# Designing a minibinder against a Tox-REase-2 domain-containing protein

The target, from a Streptomyces Tox-REase-2 domain-containing protein: MYRKPAEIAYQKRVAGYPEYEVPIPPGISAHSTLMVDGFRNRDGMAIEAKYVNTPNKPCYRSLDELRTNHRSGKKDFLYDKDRKELAKYNAALNDPRNKEMRGVETVTNNADSVAYWRVMMAAYGVKGYARYVP

The starting design, an 80-residue minibinder: MERFRFARFASLRDIERNLRRMLRALRAAPASSYNPVEAEIFSWILADARETLERRGGSDSLFALIDEIERVVSRFEAAQ

Predicted complex (target, then binder):
């Protein structure tokens, strides 16, 4: 029922392109492709939009939260979706069928999440940037 | 539950590619680019990579790659 119109609008505003489907090798996912939010032909950057509905509330995608939840072990599962997504991007970047894709730009309206995405992307070998766009 | 899950990569080649991209990114970063909390997170990820390679039979060169990344990460800690 609730698709967040603001989330859809944010994605269209920051990614600016139709969604783009890129192949990935077998074994990473049940699917043979990865859907990216946008693709910027000029520099080969796949655009990933990370909209936060309540930017004034704590977000689990911050370095402080990651550190706390990792050390406790109880909430480390919260990051599993991001790990899977980053592994797919890494696989896509390594796949010779995707030679035009040179990196990933993760864009978020949550300033605290920028450092989280930057560290997680580096950790999973996803070349690119994370940046804040309100 | 597994942390940072290098075991999810389909092949040792994919793990190697991940580590080489990580090394390139961290080498290019000035020593002030990451604080001790961020460096600690990299260290957790490298520990997971080492454990995964031990289980899956990683080559000496892959372990040397991890050692090099650990050396680069220590630079961020020393800059504090």
């Amino acid at each position: 029922m609730y698709r967040k119109p603001a989330e859809i609008a944010y994605q269209k505003r920051v990614a600016g392109y139709p969604e783009y489907e890129v192949p990935i090798p077998p074994g990473i996912s049940a699917h043979s492709t990865l859907m990216v939010d946008g693709f910027r032909n000029r520099d080969g950057m796949a655009i990933e939009a990370k909209y936060v509905n309540t930017p004034n509330k704590p977000c689990y995608r911050s370095l402080d939260e990651l550190r706390t939840n990792h050390r406790s072990g109880k909430k480390d599962f919260l990051y599993d979706k991001d790990r899977k997504e980053l592994a797919k991007y890494n696989a896509a970047l390594n796949d010779p069928r995707n030679k035009e894709m040179r990196g990933v730009e993760t864009v978020t309206n949550n300033a605290d999440s920028v450092a989280y995405w930057r560290v997680m992307m580096a950790a999973y070998g996803v070349k690119g940037y994370a940046r804040y766009v309100p | 539950m597994e942390r940072f899950r290098f075991a999810r990569f389909a092949s040792l080649r994919d793990i190697e590619r991940n580590l080489r991209r990580m090394l390139r990114a961290l080498r290019a970063a000035p020593a002030s680019s990451y604080n001790p909390v961020e460096a600690e997170i990299f260290s957790w990820i490298l520990a997971d990579a080492r454990e995964t390679l031990e289980r899956r039979g990683g080559s000496d060169s892959l372990f040397a790659l991890i050692d090099e990344i650990e050396r680069v990460v220590s630079r961020f800690e020393a800059a504090q």

The site is mostly helical. The target offers a nonpolar surface made of Leu63, Leu66, Val119, Ala122, Ala123 and Tyr124, along with polar residues such as Arg67, His70, Arg71, Asp80, Asn90 and Arg118. The binder meets it with an N-terminal loop, two helices and the loop between them.

Every structure and outcome here is a computed prediction, untested by experiment. Each step makes substitutions in the running best binder and is judged against it.

## Step 1: Phe9Tyr + Arg17Asn + Val37Leu + Trp44Phe

Would you expect these substitutions to help the binder engage the target?

Prediction: Yes, they should help greatly.

In helix 2, the longer Leu37 keeps valine's contact with target Arg67 and also reaches target Leu63. Phe44 stays against target Arg67 and His70 but gives up Arg71. Tyr9, in the loop, loses its packing on target Ala87 and only grazes Tyr124, while Asn17 leaves target Asn94. The added nonpolar contact may help, though no substitution is tested alone. All four are carried forward.

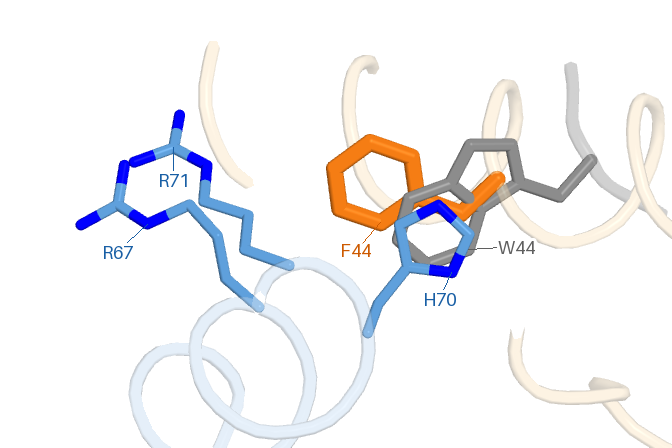
Trp44Phe beside target Arg67, His70 and Arg71, with the old side chain gray, the new one orange and target residues blue. In every panel, a dashed line is a polar contact in that particular model; a bond that most other predictions lack is treated as absent in the text.

## Step 2: Glu38Asp

Is Glu38Asp expected to increase the binder's affinity for the target?

Prediction: No; a large decrease is expected.

Glu38, in helix 2, lies against target Leu63 and Val119 and forms a salt bridge with target Arg118. With aspartate, the binder cannot be placed reliably. The charge is the same but the side chain is one carbon shorter, so reach probably matters.

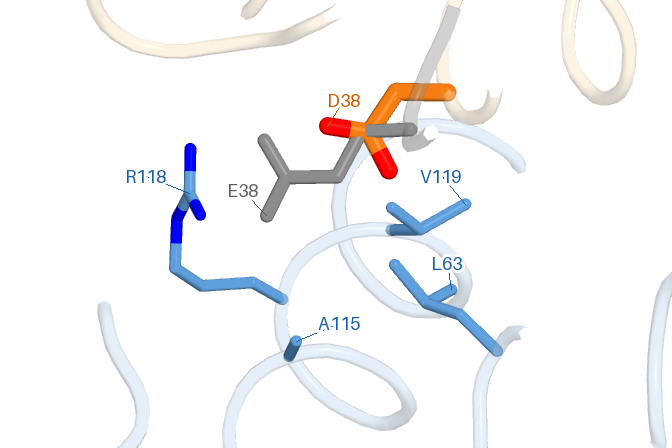
Glu38Asp beside target Leu63, Arg118 and Val119.

## Step 3: Phe4Leu + Glu38Arg

Does this pair reduce binding?

Prediction: Yes, it reduces it sharply.

Phe4, in the loop, had rested on target Leu66 and His70, and the variant has no dependable bound arrangement. Arg38 would bring a positive charge to target Arg118, a plausible cause, although losing the aromatic ring may contribute.

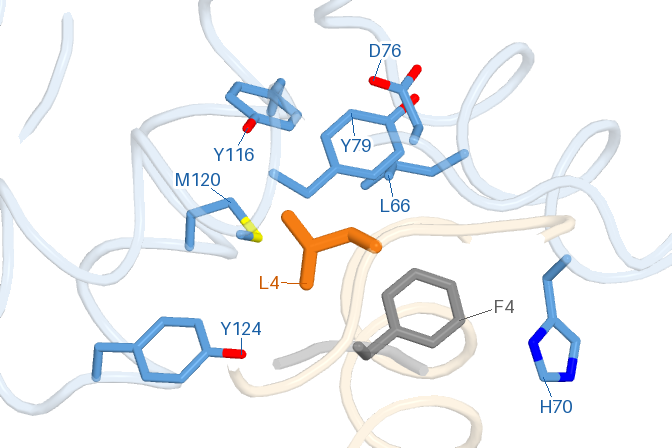
Phe4Leu, laid onto the earlier pose, near target Leu66, His70 and Tyr124.

## Step 4: Arg21Ala + Met22Asp

Does this pair in helix 1 help or hurt?

Prediction: It hurts badly.

In the running best, Arg21 hydrogen-bonds to target Asn90 and Met22 covers target Ala123. Where the variant sits is uncertain. Burying a carboxylate against alanine would likely be costly, but this step cannot separate the two substitutions.

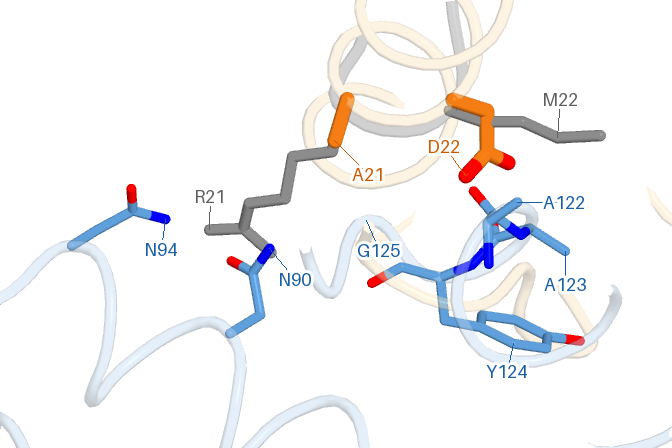
Arg21Ala + Met22Asp, laid onto the earlier pose, near target Asn90 and Ala123.

## Step 5: Arg21Gly

Would Arg21Gly tighten or loosen the grip on the target?

Prediction: Tighten it, considerably.

The hydrogen bond to target Asn90 goes, and Gly21 merely brushes target Gly125. The binder shifts: its Arg5 gains a salt bridge with target Asp80, Ala7 meets target Ile28, and Ala25 meets target Ala122, while a few contacts elsewhere lapse. Glycine usually destabilizes a helix, but removing a bulky side chain may allow a better fit here. This becomes the running best.

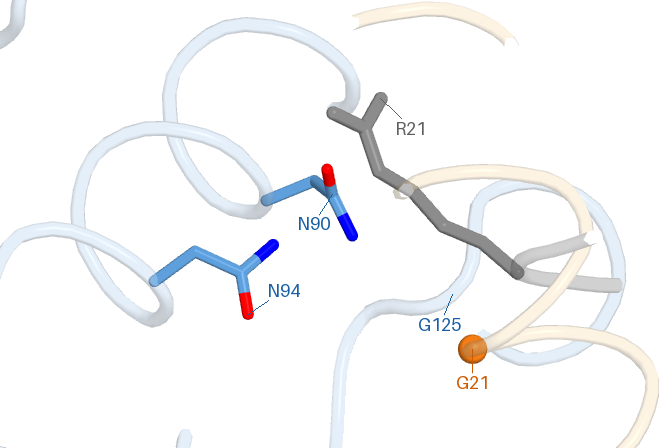
Arg21Gly beside target Asn90, Asn94 and Gly125.

## Step 6: Arg24Glu

Would you expect Arg24Glu to help the binder engage the target?

Prediction: No, engagement seems unaffected.

Arg24, in helix 1, has no lasting target contact, and Glu24 only skims target Lys127. The position appears too peripheral for charge reversal to matter, and the substitution is not kept.

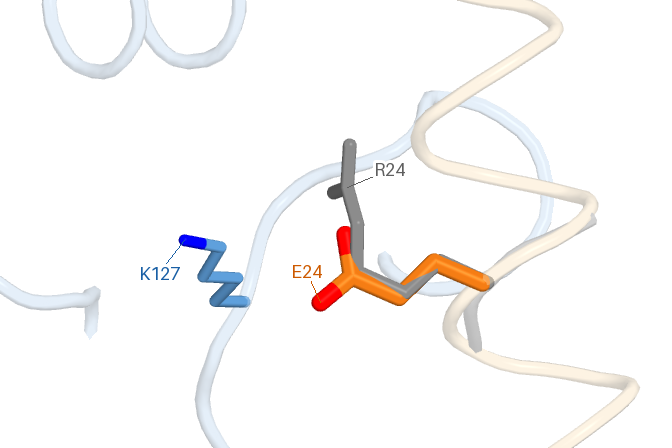
Arg24Glu beside target Lys127.

## Step 7: Arg5Leu

Is Arg5Leu expected to increase affinity?

Prediction: No; a decrease is expected.

Leucine still touches target Asp80 from the loop but cannot form arginine's salt bridge. That pairing apparently outweighs any repulsion between Arg5 and nearby target Arg83.

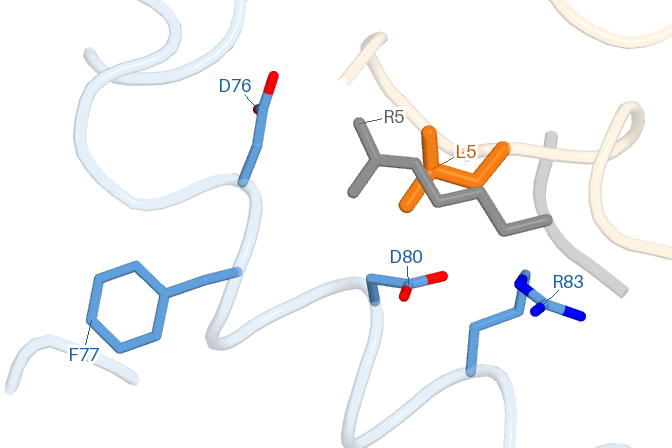
Arg5Leu beside target Asp76, Asp80 and Arg83.

## Step 8: Phe6Tyr + Phe42Tyr

Does adding these two hydroxyl groups reduce binding?

Prediction: Yes, it reduces it greatly.

Loop residue 6 moves from target Ile28 and Ala87 to Tyr124. In helix 2, residue 42 keeps target Val119 and Ala122 but loses Ala123. The binder shifts and Arg5 loses its salt bridge. Either hydroxyl may be ill suited to its nonpolar patch.

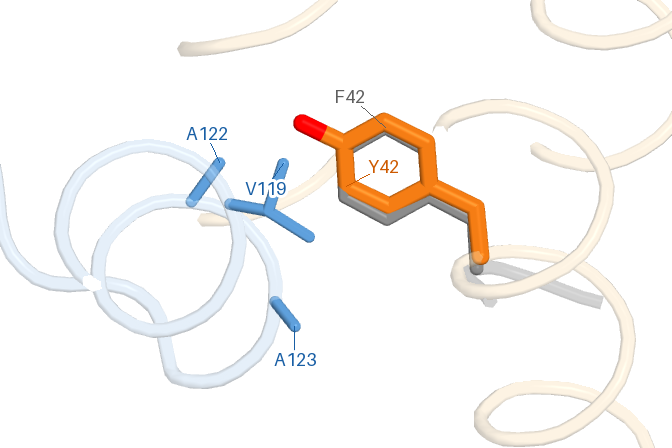
Phe42Tyr beside target Val119, Ala122 and Ala123.

## Step 9: Phe6Tyr + Ala7Lys + Glu40Ile + Ile41Leu

Does this set help or hurt?

Prediction: It hurts a great deal.

Loop residues 6 and 7 both let go of target Ile28. In helix 2, Ile40 forfeits glutamate's salt bridges with target Arg67 and Arg71. Leu41 retains isoleucine's partners, so the other three substitutions are the likelier causes.

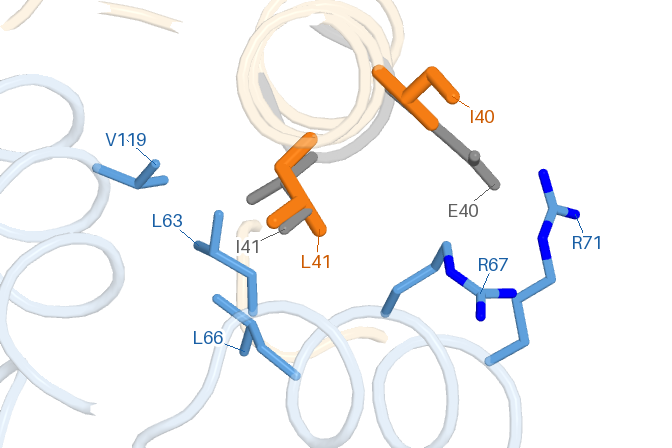
Glu40Ile + Ile41Leu beside target Leu63, Leu66, Arg67, Arg71 and Val119.

## Step 10: Tyr9Phe + Glu38Ala

Would this pair tighten or loosen the grip?

Prediction: Loosen it.

Ala38 cannot pair with target Arg118 and scarcely reaches target Leu63 and Val119. The binder moves, and residue 9 leaves target Gly27 and Ile28. The result again suggests a need for glutamate at 38, though Phe9 may share responsibility.

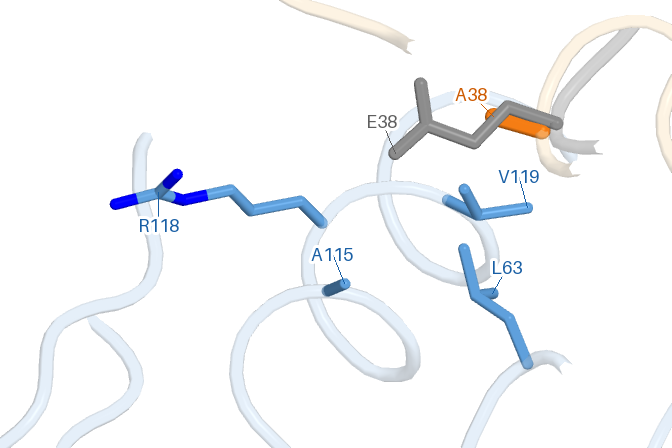
Glu38Ala beside target Leu63, Arg118 and Val119.

## Step 11: Arg5Phe + Phe6Leu + Ala25Phe + Phe44Gln

Would you expect these substitutions to help engagement?

Prediction: No, they should hinder it.

Phe5 trades the salt bridge with target Asp80 for contact with target Tyr124. Leu6 abandons target Ile28 and Ala87 for the charged Asp80. Phe25 stays on target Ala122, while Gln44 keeps target His70 but loses Arg67. Several of these losses could contribute.

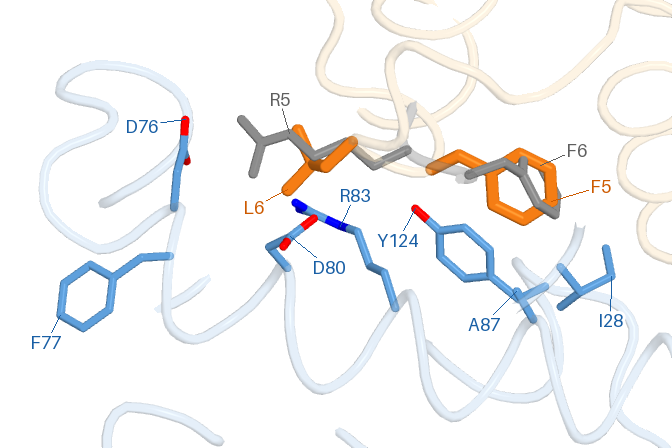
Arg5Phe + Phe6Leu near target Ile28, Asp80, Ala87 and Tyr124.

## Step 12: Phe44Asp

Is Phe44Asp expected to increase affinity?

Prediction: No; a decrease is expected.

Asp44 gains a salt bridge with target Arg71, but the ring's packing against target Arg67 and His70 disappears. Arginine and histidine offer broad surfaces as well as polar groups, and covering them seems worth more here than an extra charge pair.

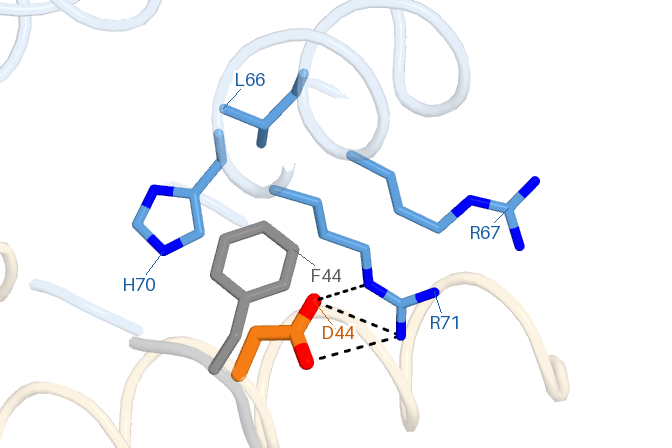
Phe44Asp beside target Arg67, His70 and Arg71.

## Step 13: Arg3Glu

Does Arg3Glu reduce binding?

Prediction: Yes, it reduces it.

Both side chains only graze the target, including its His70 and Asp76, so direct contacts explain little. A negative charge near target Asp76 may unsettle the loop, which would fit the loss of Arg5's bridge to target Asp80.

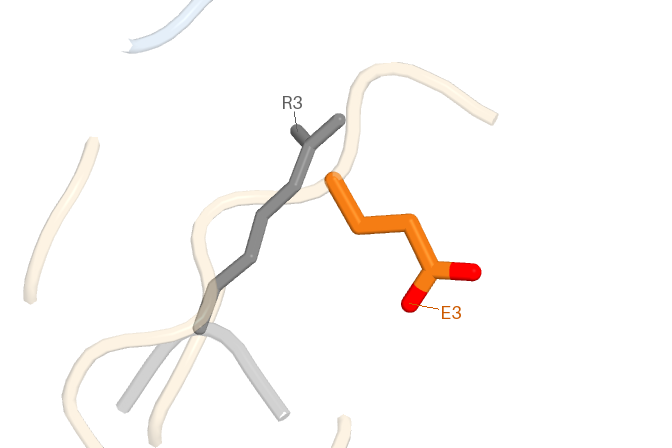
Arg3Glu, with the old binder laid onto the new pose and no target residue close enough to draw.

## Step 14: Met1Leu + Asn17Leu + Ile41Met + Phe44Ala

Does this combination help or hurt?

Prediction: It hurts severely.

Residues 1 and 17 make little contact before or after, and Met41 still covers target Leu63, Leu66 and Val119. Ala44, however, loses target Arg67 and His70, and the binder shifts, breaking Arg5's salt bridge. The missing ring is a reasonable suspect, though its effect is not isolated.

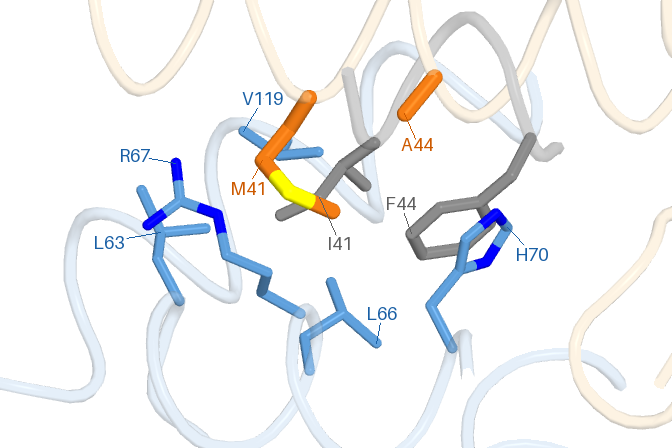
Ile41Met + Phe44Ala beside target Leu63, Leu66, Arg67, His70 and Val119.

## Step 15: Arg3Tyr + Ile41Ala

Would this pair tighten or loosen the grip?

Prediction: Loosen it, substantially.

Ile41 spans target Leu63, Leu66 and Val119, whereas alanine reaches only the last of these. Tyr3 finds no stable partner, and the binder changes position. Lost nonpolar packing at 41 probably matters, but the loop substitution may too.

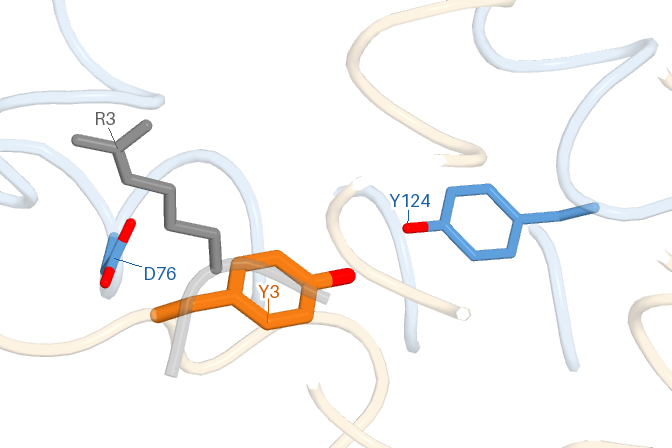
Arg3Tyr, with the old binder laid onto the new pose, near target Asp76 and Tyr124.

## Step 16: Ile41Thr

Would you expect Ile41Thr to help engagement?

Prediction: No, it should hinder it greatly.

Threonine branches like isoleucine but is smaller and polar. It keeps target Val119 and loses target Leu63 and Leu66, as alanine did, and the binder again shifts. Coming from a single substitution, this points more directly to a need for nonpolar bulk at 41.

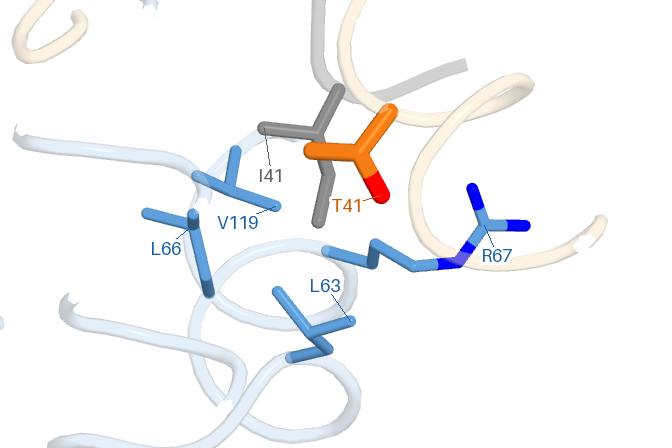
Ile41Thr beside target Leu63, Leu66 and Val119.

## Step 17: Ala10Leu + Asn18Ile

Is this pair expected to increase affinity?

Prediction: Yes, an increase is expected.

Where Ala10 hardly reached the target from the loop, Leu10 settles on target Ile28 and Ala87. In helix 1, Ile18 gives up a hydrogen bond to the backbone of target Ala123, keeps target Tyr124 and adds target Ala87 and Asn90. Fuller nonpolar coverage probably explains the gain, though neither substitution can be credited alone. Both join the running best.

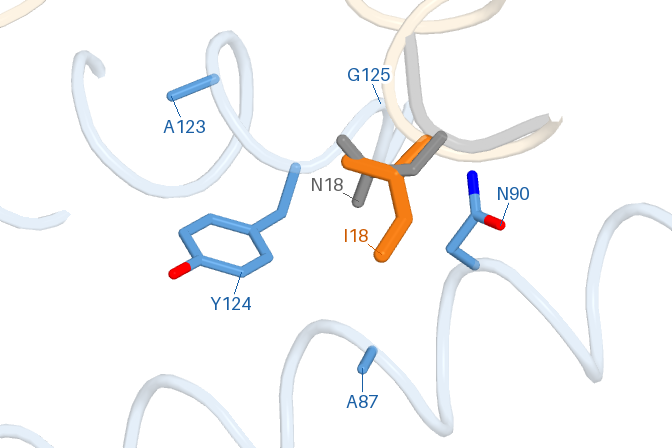
Asn18Ile beside target Ala87, Asn90, Ala123 and Tyr124.

## Step 18: Arg5Ala + Ile18Arg + Tyr34Ile + Phe42Lys

Does this set reduce binding?

Prediction: Yes, it reduces it drastically.

No trustworthy placement emerges, so only the old contacts can guide us. Arg5 had paired with target Asp76 and Asp80, and Tyr34 had lain against target Arg118 and Val119. Ile18 and Phe42 had covered largely nonpolar patches, where charged replacements are probably unwelcome.

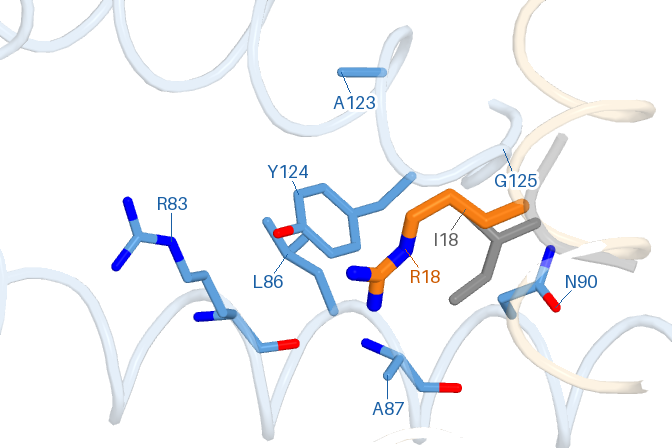
Ile18Arg, laid onto the earlier pose, near target Ala87, Asn90 and Tyr124.

## The resulting design

The best design overall comes from step 17: MERFRFARYLSLRDIENILRGMLRALRAAPASSYNPLEAEIFSFILADARETLERRGGSDSLFALIDEIERVVSRFEAAQ

It carries Phe9Tyr + Ala10Leu + Arg17Asn + Asn18Ile + Arg21Gly + Val37Leu + Trp44Phe. It is predicted to bind far better than the start, and its interface is modelled with confidence.

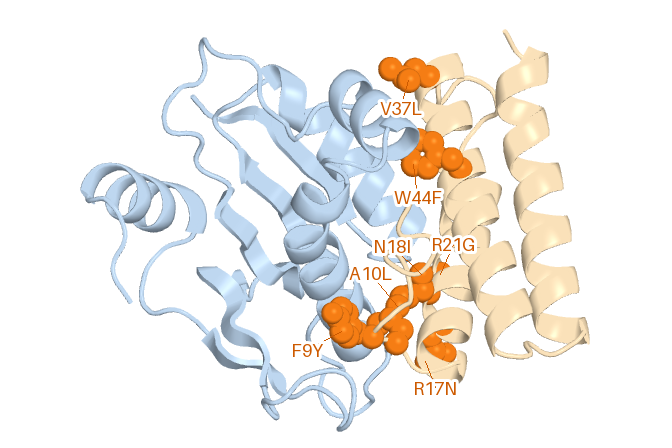
The whole final complex, with the target pale blue, the binder pale orange and side chains that differ from the start as orange spheres.

## What this target wants from a binder

The predictions favor a helix 2 that combines nonpolar packing with well-placed acids. Ile41 covers target Leu66 and Val119, the Phe44 ring lies on target Arg67 and His70, and Glu38 has both the charge and the length to pair with target Arg118. Evidence from combined substitutions also supports Phe42 on target Val119, Ala122 and Ala123, Leu37 on target Leu63, and Glu40 beside target Arg67.

In the N-terminal loop and helix 1, they favor Arg5 facing target Asp80, arginine over glutamate at 3, and glycine over arginine at 21. Nonpolar side chains at 10 and 18 together suit the patch around target Ala87, and Met22 probably suits target Ala123.

The predictions argue against shortening or reversing the acid at 38, shrinking residue 41, removing the ring at 44, or giving up the positive charge at 5. Variants that put charges or hydroxyls against the nonpolar patches also fare poorly. Here, a new salt bridge need not repay lost packing, and a hydrogen bond can be worth giving up for a better modelled fit.